# Designing a minibinder for a fungal polysaccharide monooxygenase

The binder covers a mixed surface: an exposed tyrosine among glutamates and a lysine, the N-terminal histidine, and loops bearing glutamine, histidine and arginine. This surface belongs to the chitin-binding type-4 domain of AA10 family lytic polysaccharide monooxygenase C from Mycosarcoma maydis. All structures and binding effects here are computed, not measured.

Target sequence: HGYVTFPASRAYMCKQGQAKNCGEIQYEPQSVEAPKGLPFARKGDGQLCSAGLGQFSQLDRQGPSAWPTTKASGVHSFSWTFTAQHATTDFKYFITKANWDSSKTSGLSASDLESDPFLTVSMNGKAPPRTMNHDLSKAMPSRSGYHVVYAVWTVDNTANAFYQCLDL

Starting binder, 74 residues: GLKLLKRIIFPYSDELYKKLVKEIREKYKKYIVLQRVKDDAAMVVIKINGKKYVINVTNDPDDGKTYVDIYEVL

Predicted complex (target, then binder):
Amino acid sequence: HGYVTFPASRAYMCKQGQAKNCGEIQYEPQSVEAPKGLPFARKGDGQLCSAGLGQFSQLDRQGPSAWPTTKASGVHSFSWTFTAQHATTDFKYFITKANWDSSKTSGLSASDLESDPFLTVSMNGKAPPRTMNHDLSKAMPSRSGYHVVYAVWTVDNTANAFYQCLDL
Amino acid sequence: GLKLLKRIIFPYSDELYKKLVKEIREKYKKYIVLQRVKDDAAMVVIKINGKKYVINVTNDPDDGKTYVDIYEVL
Repeated sequence: HGYVTFPASRAYMCKQGQAKNCGEIQYEPQSVEAPKGLPFARKGDGQLCSAGLGQFSQLDRQGPSAWPTTKASGVHSFSWTFTAQHATTDFKYFITKANWDSSKTSGLSASDLESDPFLTVSMNGKAPPRTMNHDLSKAMPSRSGYHVVYAVWTVDNTANAFYQCLDL
Repeated sequence: GLKLLKRIIFPYSDELYKKLVKEIREKYKKYIVLQRVKDDAAMVVIKINGKKYVINVTNDPDDGKTYVDIYEVL
């Protein structure tokens, strides 16, 4: 169990009160846990940010003003906090296509994302520390305007992964 | 937002996790406004005198610990 604290994920913004109308995720930002395979190997269109979890459907809210954003020019690393430090295969980071429809109001879908992650951090079955940073300054594609990063934490010893949406 | 009031840490135990969740739910039964209980994590929201609190219980075999986190809802 865990979540991205910087850039603030939708789940973390809800916990902190930076976003409103968050439903239950505000009480458990660490709990966006679902079967492996998002964004591409498992169907999740319109529901990527909730990972298809109906109890967290408020995370799927989309639009150019739906969520506070973090200035992309100031993002040099991604920071995680873990409330449970699972044995880990990897972390993958996907970003929206340069030409994605940033004004869409339907939820984030696989077709909005680049097909390859811009960064993979392999853990080879090791558990992360309670807090962890990934240096993204050289890996993150140049983008202008509003974009979403989809962060995937893949657990090694279960069928599940953890999913986070970061609005830049 | 959530303000952490207390974190209590125990050695990992499935038996302790189940006991803690059961005891929390029984103790606060008439105050619970929302809950989710899974095999390895539970979230319980209580409301006492108009104030909300969140009790999260997390059971982690990988780091060898069972956690109880208590938050005030601001």

Mutations always refer to the binder. Each round begins from the parent, the best design so far.

## Round 1: L2W+V73F

Binder L2 and V73, on the first and last strands, rest against target Y27, and L2 also contacts target K15. Does L2W+V73F help, hurt, or leave binding unchanged?

Prediction: It hurts badly. No reliable pose emerges. The rings may crowd target Y27, but their effects cannot be separated here.

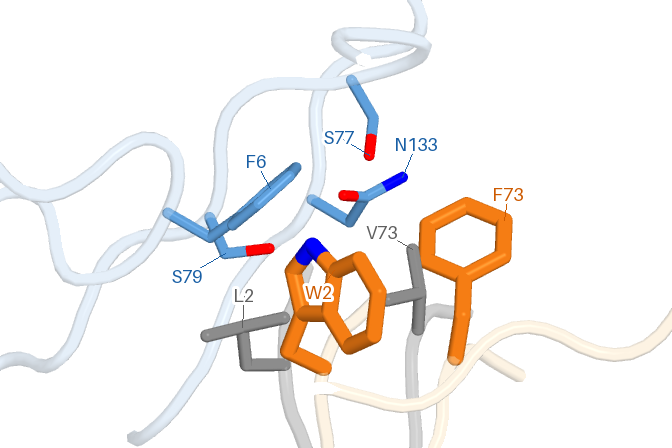
L2W+V73F, with the old binder overlaid on the new pose, showing old side chains in gray, new ones in orange and target F6, S77, S79 and N133 in blue. Throughout, dashed lines are the polar contacts of just the one model drawn; a bond that most other predictions lack is treated as absent in the text.

## Round 2: D14E+N56I+T58D

Binder D14 has no steady target contact, N56 hydrogen-bonds to target Y27's backbone, and T58 grazes target T83 and A84. Does D14E+N56I+T58D make the association less stable?

Prediction: Yes, it becomes less stable. Without a dependable pose, the cause is unclear.

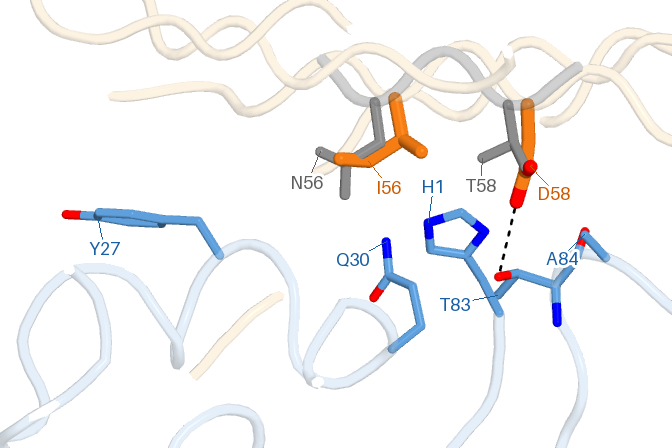
T58D and N56I with target H1, Y27, Q30, T83 and A84.

## Round 3: K52L+T58I

On binder strand 4, K52 brushes target Y27, and T58 brushes target T83 and A84. Does the K52L+T58I variant lose affinity?

Prediction: Yes, a great deal. The binder's placement becomes uncertain, and such light original contacts do not explain the loss.

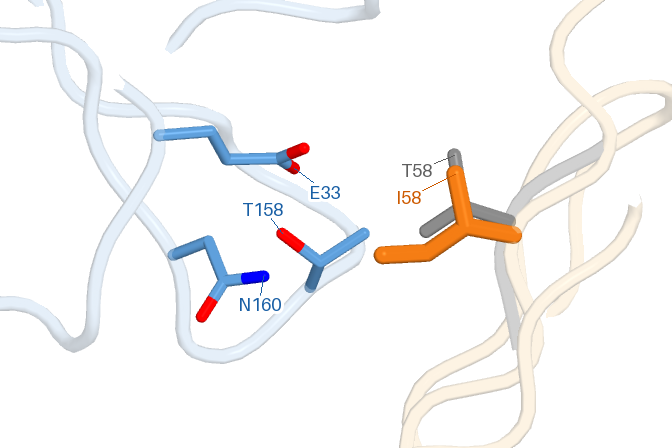
T58I, with the old binder overlaid on the new pose, and target E33, T158 and N160.

## Round 4: R7E+V54L

Binder R7 lies near the similarly charged target R130, while V54 sits against target Y27. What does R7E+V54L do to affinity?

Prediction: Nothing meaningful, so the parent stays. Binder E7 finds no steady partner, and L54 keeps the tyrosine contact. Any relief from repulsion may be offset by contacts lost elsewhere, including that of binder L2 with target Y27.

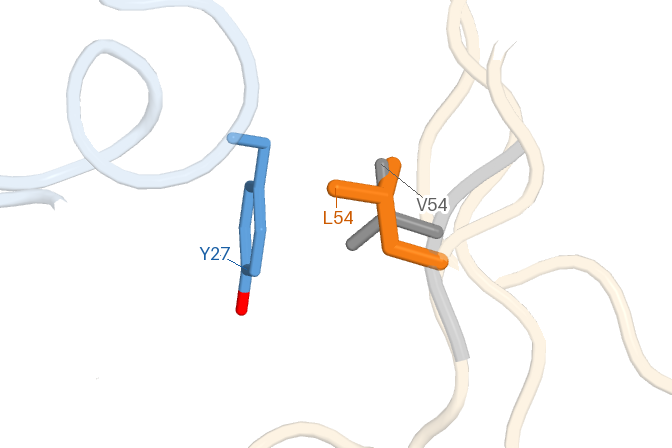
V54L with target Y27.

## Round 5: L34K+K38S+V54K

Binder L34 touches target E24 and Y27, V54 shares that tyrosine, and K38 forms a salt bridge with target E33. In which direction does L34K+K38S+V54K push binding?

Prediction: Sharply downward. No convincing complex forms. Charged lysines probably substitute poorly for the nonpolar side chains around the tyrosine ring.

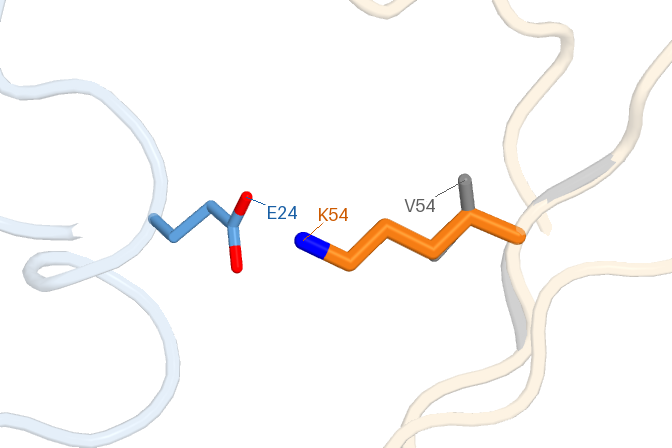
V54K, with the old binder overlaid on the new pose, and target E24.

## Round 6: L2W

Binder L2 leans on target K15 and Y27 and makes a backbone hydrogen bond with the former. Is L2W alone helpful, harmful or neutral?

Prediction: Neutral, and it is not kept. The tryptophan spreads over target K15, Q26 and Y27, but the backbone bond goes, as does binder V54's tyrosine contact. This suggests that V73F, alone or in combination, causes the loss in round 1.

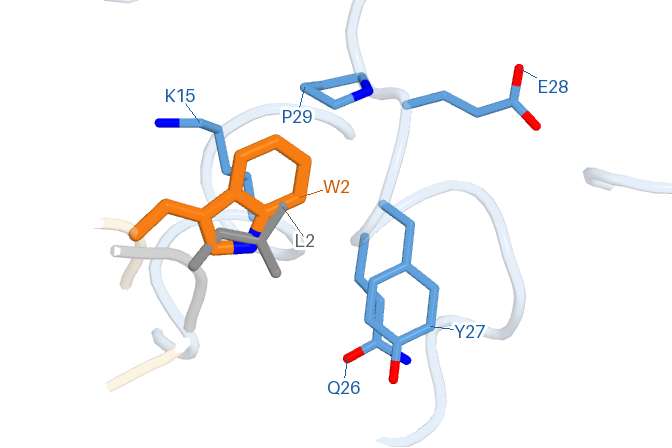
L2W with target K15, Q26, Y27, E28 and P29.

## Round 7: N56L

Binder N56, on strand 4, hydrogen-bonds to the backbone of target Y27. Does N56L destabilize the association?

Prediction: No, it becomes slightly more stable, and N56L joins the parent. The leucine only skims target Y27 and Q30, while binder D63 and Y67 lose their hold on target R130. The contacts do not explain the gain, though leucine may be easier than asparagine to shield from water.

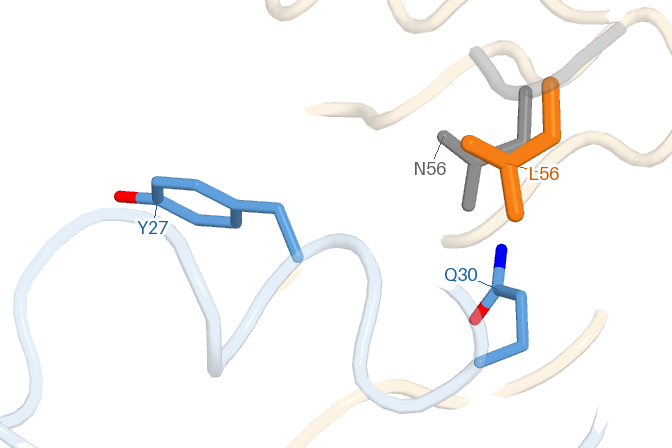
N56L with target Y27 and Q30.

## Round 8: D62Y+Y71E

Binder loop residue D62 hydrogen-bonds to target H86, N157 and the A87 backbone. Binder Y71, on strand 5, hardly reaches target K15. Does D62Y+Y71E cost affinity?

Prediction: No, affinity rises, and both mutations are carried forward. Binder Y62 lies across target Q85, H86, A87 and A127, keeping the backbone bond, while E71 forms a salt bridge with target K15. Binder D60 and D63 also pair with target R130. Broader packing and matched charges may both contribute.

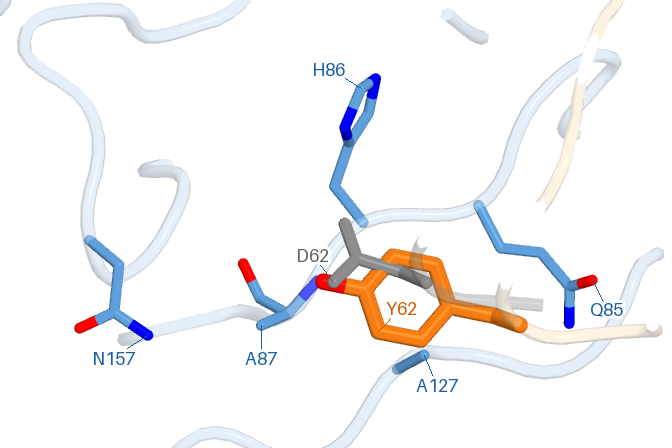
D62Y with target Q85, H86, A87, A127 and N157.

## Round 9: K38E+V54A+L56D

Binder K38 pairs with target E33, V54 presses on target Y27, and L56 grazes target Q30. What does K38E+V54A+L56D do to affinity?

Prediction: It lowers it greatly. Binder E38 hydrogen-bonds to target H1 but faces the negative target E33, while A54 and D56 make only glancing contacts. Repulsion, lost packing and an unpaired charge are all plausible causes.

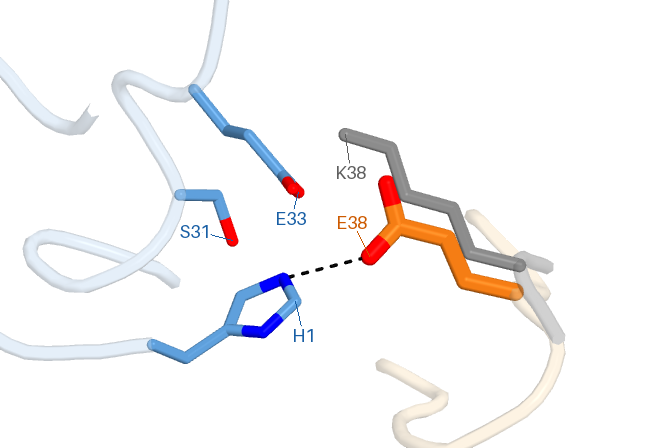
K38E with target H1, S31 and E33.

## Round 10: D40T

Binder D40 sits in a loop, just within reach of target H1 and H86. Which way does D40T move binding?

Prediction: Downward. The threonine has no steady target contact, which alone hardly explains the drop. Aspartate may help shape the loop.

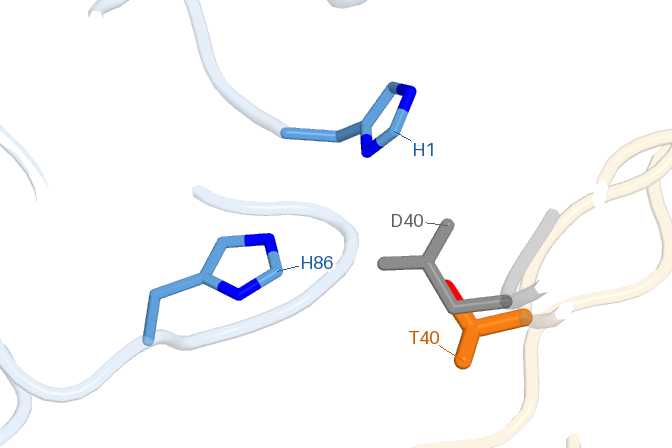
D40T with target H1 and H86.

## Round 11: M43F+Y62D

Binder M43, on strand 3, touches target E28, and Y62 covers target Q85, H86, A87 and A127. Does M43F+Y62D help, hurt, or make no difference?

Prediction: It hurts severely. The model settles on no trustworthy pose. Restoring aspartate presumably sacrifices the tyrosine's packing, and rigid phenylalanine may fit less well than flexible methionine.

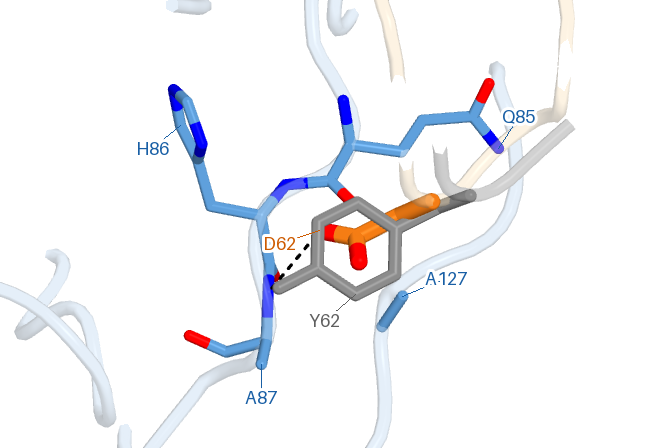
Y62D with target Q85, H86, A87 and A127.

## Round 12: K38S

Binder K38 reaches from a loop to form a salt bridge with target E33. Does K38S make the complex less stable?

Prediction: No, stability is about the same, and the parent keeps its lysine. The serine merely brushes target H1, while binder L56 gains contact with target T83. The salt bridge appears dispensable, which points to the introduced lysines as the trouble in round 5.

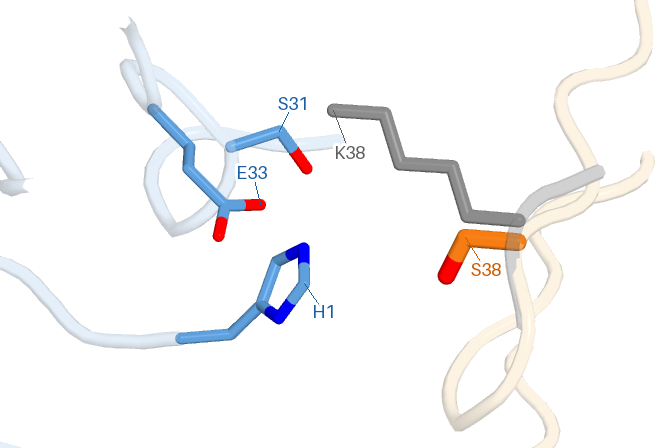
K38S with target H1, S31 and E33.

## Round 13: K38E+M43Y+Y62D

Binder K38 pairs with target E33, M43 meets target E28, and Y62 covers the loop around target H86. Does the K38E+M43Y+Y62D variant lose affinity?

Prediction: Yes, heavily. No clear binding arrangement remains. Charge repulsion, added bulk and lost aromatic packing could each play a part.

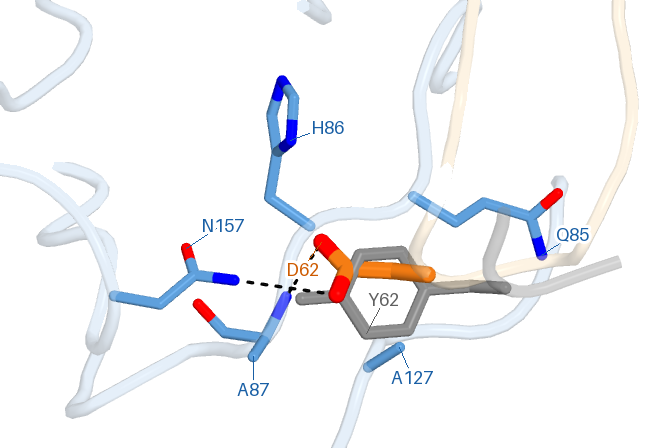
Y62D with target Q85, H86, A87, A127 and N157.

## Round 14: L34Y+M43Y

Binder L34, on strand 2, lies against target E24 and Y27, and M43 against target E28. How does L34Y+M43Y affect affinity?

Prediction: It lowers it steeply, despite new hydrogen bonds from Y34 to target E28 and Q55 and from Y43 to target Q30 and S31. Binder R36 loses its salt bridge to target E24, and V73 leaves target Y27. The larger rings may disrupt more than they add.

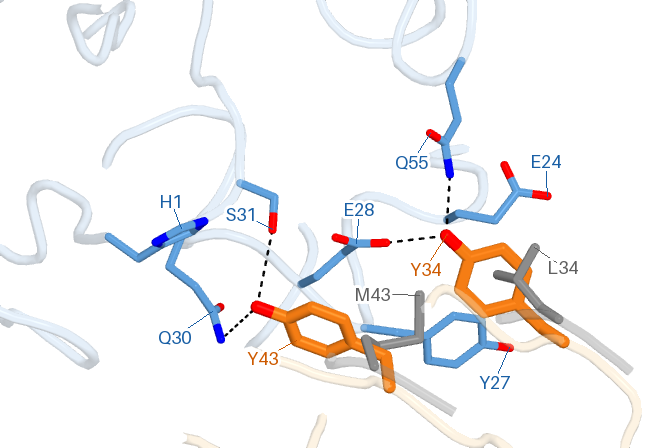
M43Y and L34Y with target E24, Y27, E28, Q30, S31 and Q55.

## Round 15: L34R+V45A

Binder L34 and V45 both nestle against target Y27, with L34 also touching target E24. In which direction does L34R+V45A push binding?

Prediction: Far downward, leaving no credible pose. Although arginine might suit the nearby glutamates, these mutations probably strip too much nonpolar contact from the tyrosine.

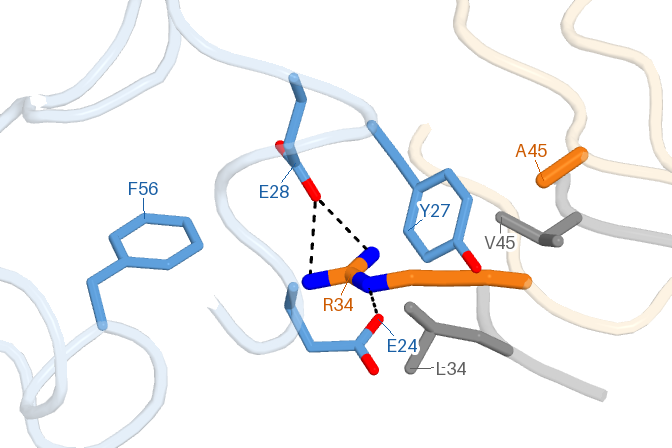
L34R and V45A with target E24, Y27, E28 and F56.

## Round 16: A41T+D60T+D63E

Binder A41, on strand 3, lightly touches target H1. Binder D60 contacts target A84 and Q85, bonding to the latter's backbone, and both D60 and loop residue D63 pair with target R130. Is A41T+D60T+D63E helpful, harmful or neutral?

Prediction: Very helpful, and all three mutations are kept. Binder T41 packs against and hydrogen-bonds to target H1. Binder E63 retains the salt bridge, lies along target Q85 and R130, and hydrogen-bonds to that glutamine, which T60 now only grazes. Binder T58 gains a bond to target T83's backbone. Glutamate's longer reach and the hydroxyl at position 41 plausibly help, but no mutation is tested alone.

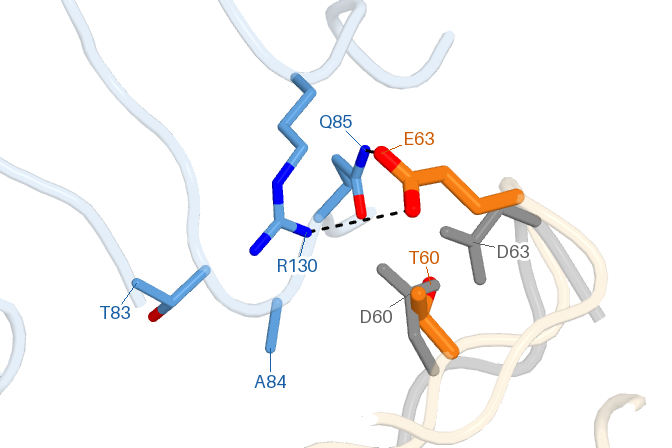
D63E and D60T with target T83, A84, Q85 and R130.

## The final design

The best design carries A41T+N56L+D60T+D62Y+D63E+Y71E. It is predicted to bind far better than the start, with a confidently modelled interface.

Final sequence: GLKLLKRIIFPYSDELYKKLVKEIREKYKKYIVLQRVKDDTAMVVIKINGKKYVILVTNTPYEGKTYVDIEEVL

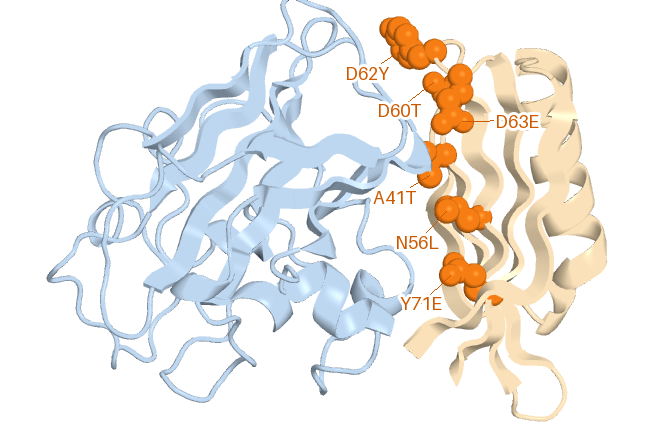
The final complex, with the target pale blue, the binder pale orange and the mutated side chains as orange spheres.

## What this target wants

The predictions favor modest nonpolar side chains around target Y27, supplied by binder L34, V45, V54 and V73, with leucine tolerated at 54. They also favor keeping methionine at binder position 43 and aspartate at 40, and slightly prefer leucine to asparagine at 56.

In the favored design, charges are matched: binder R36 meets target E24 and E28, binder E71 meets target K15, and binder E63 meets target R130. An aromatic side chain at 62 covers the target's H86 loop, and a small hydroxyl-bearing one at 41 engages target H1. The support for positions 41, 60, 62, 63 and 71 comes only from combined mutations.

The predictions argue against combinations that put charges at binder positions 34, 54 or 56, shrink 45 or 54, or add rings at 34, 43 or 73. Binder position 38 can do without its positive charge, but a negative one beside target E33 is probably best avoided.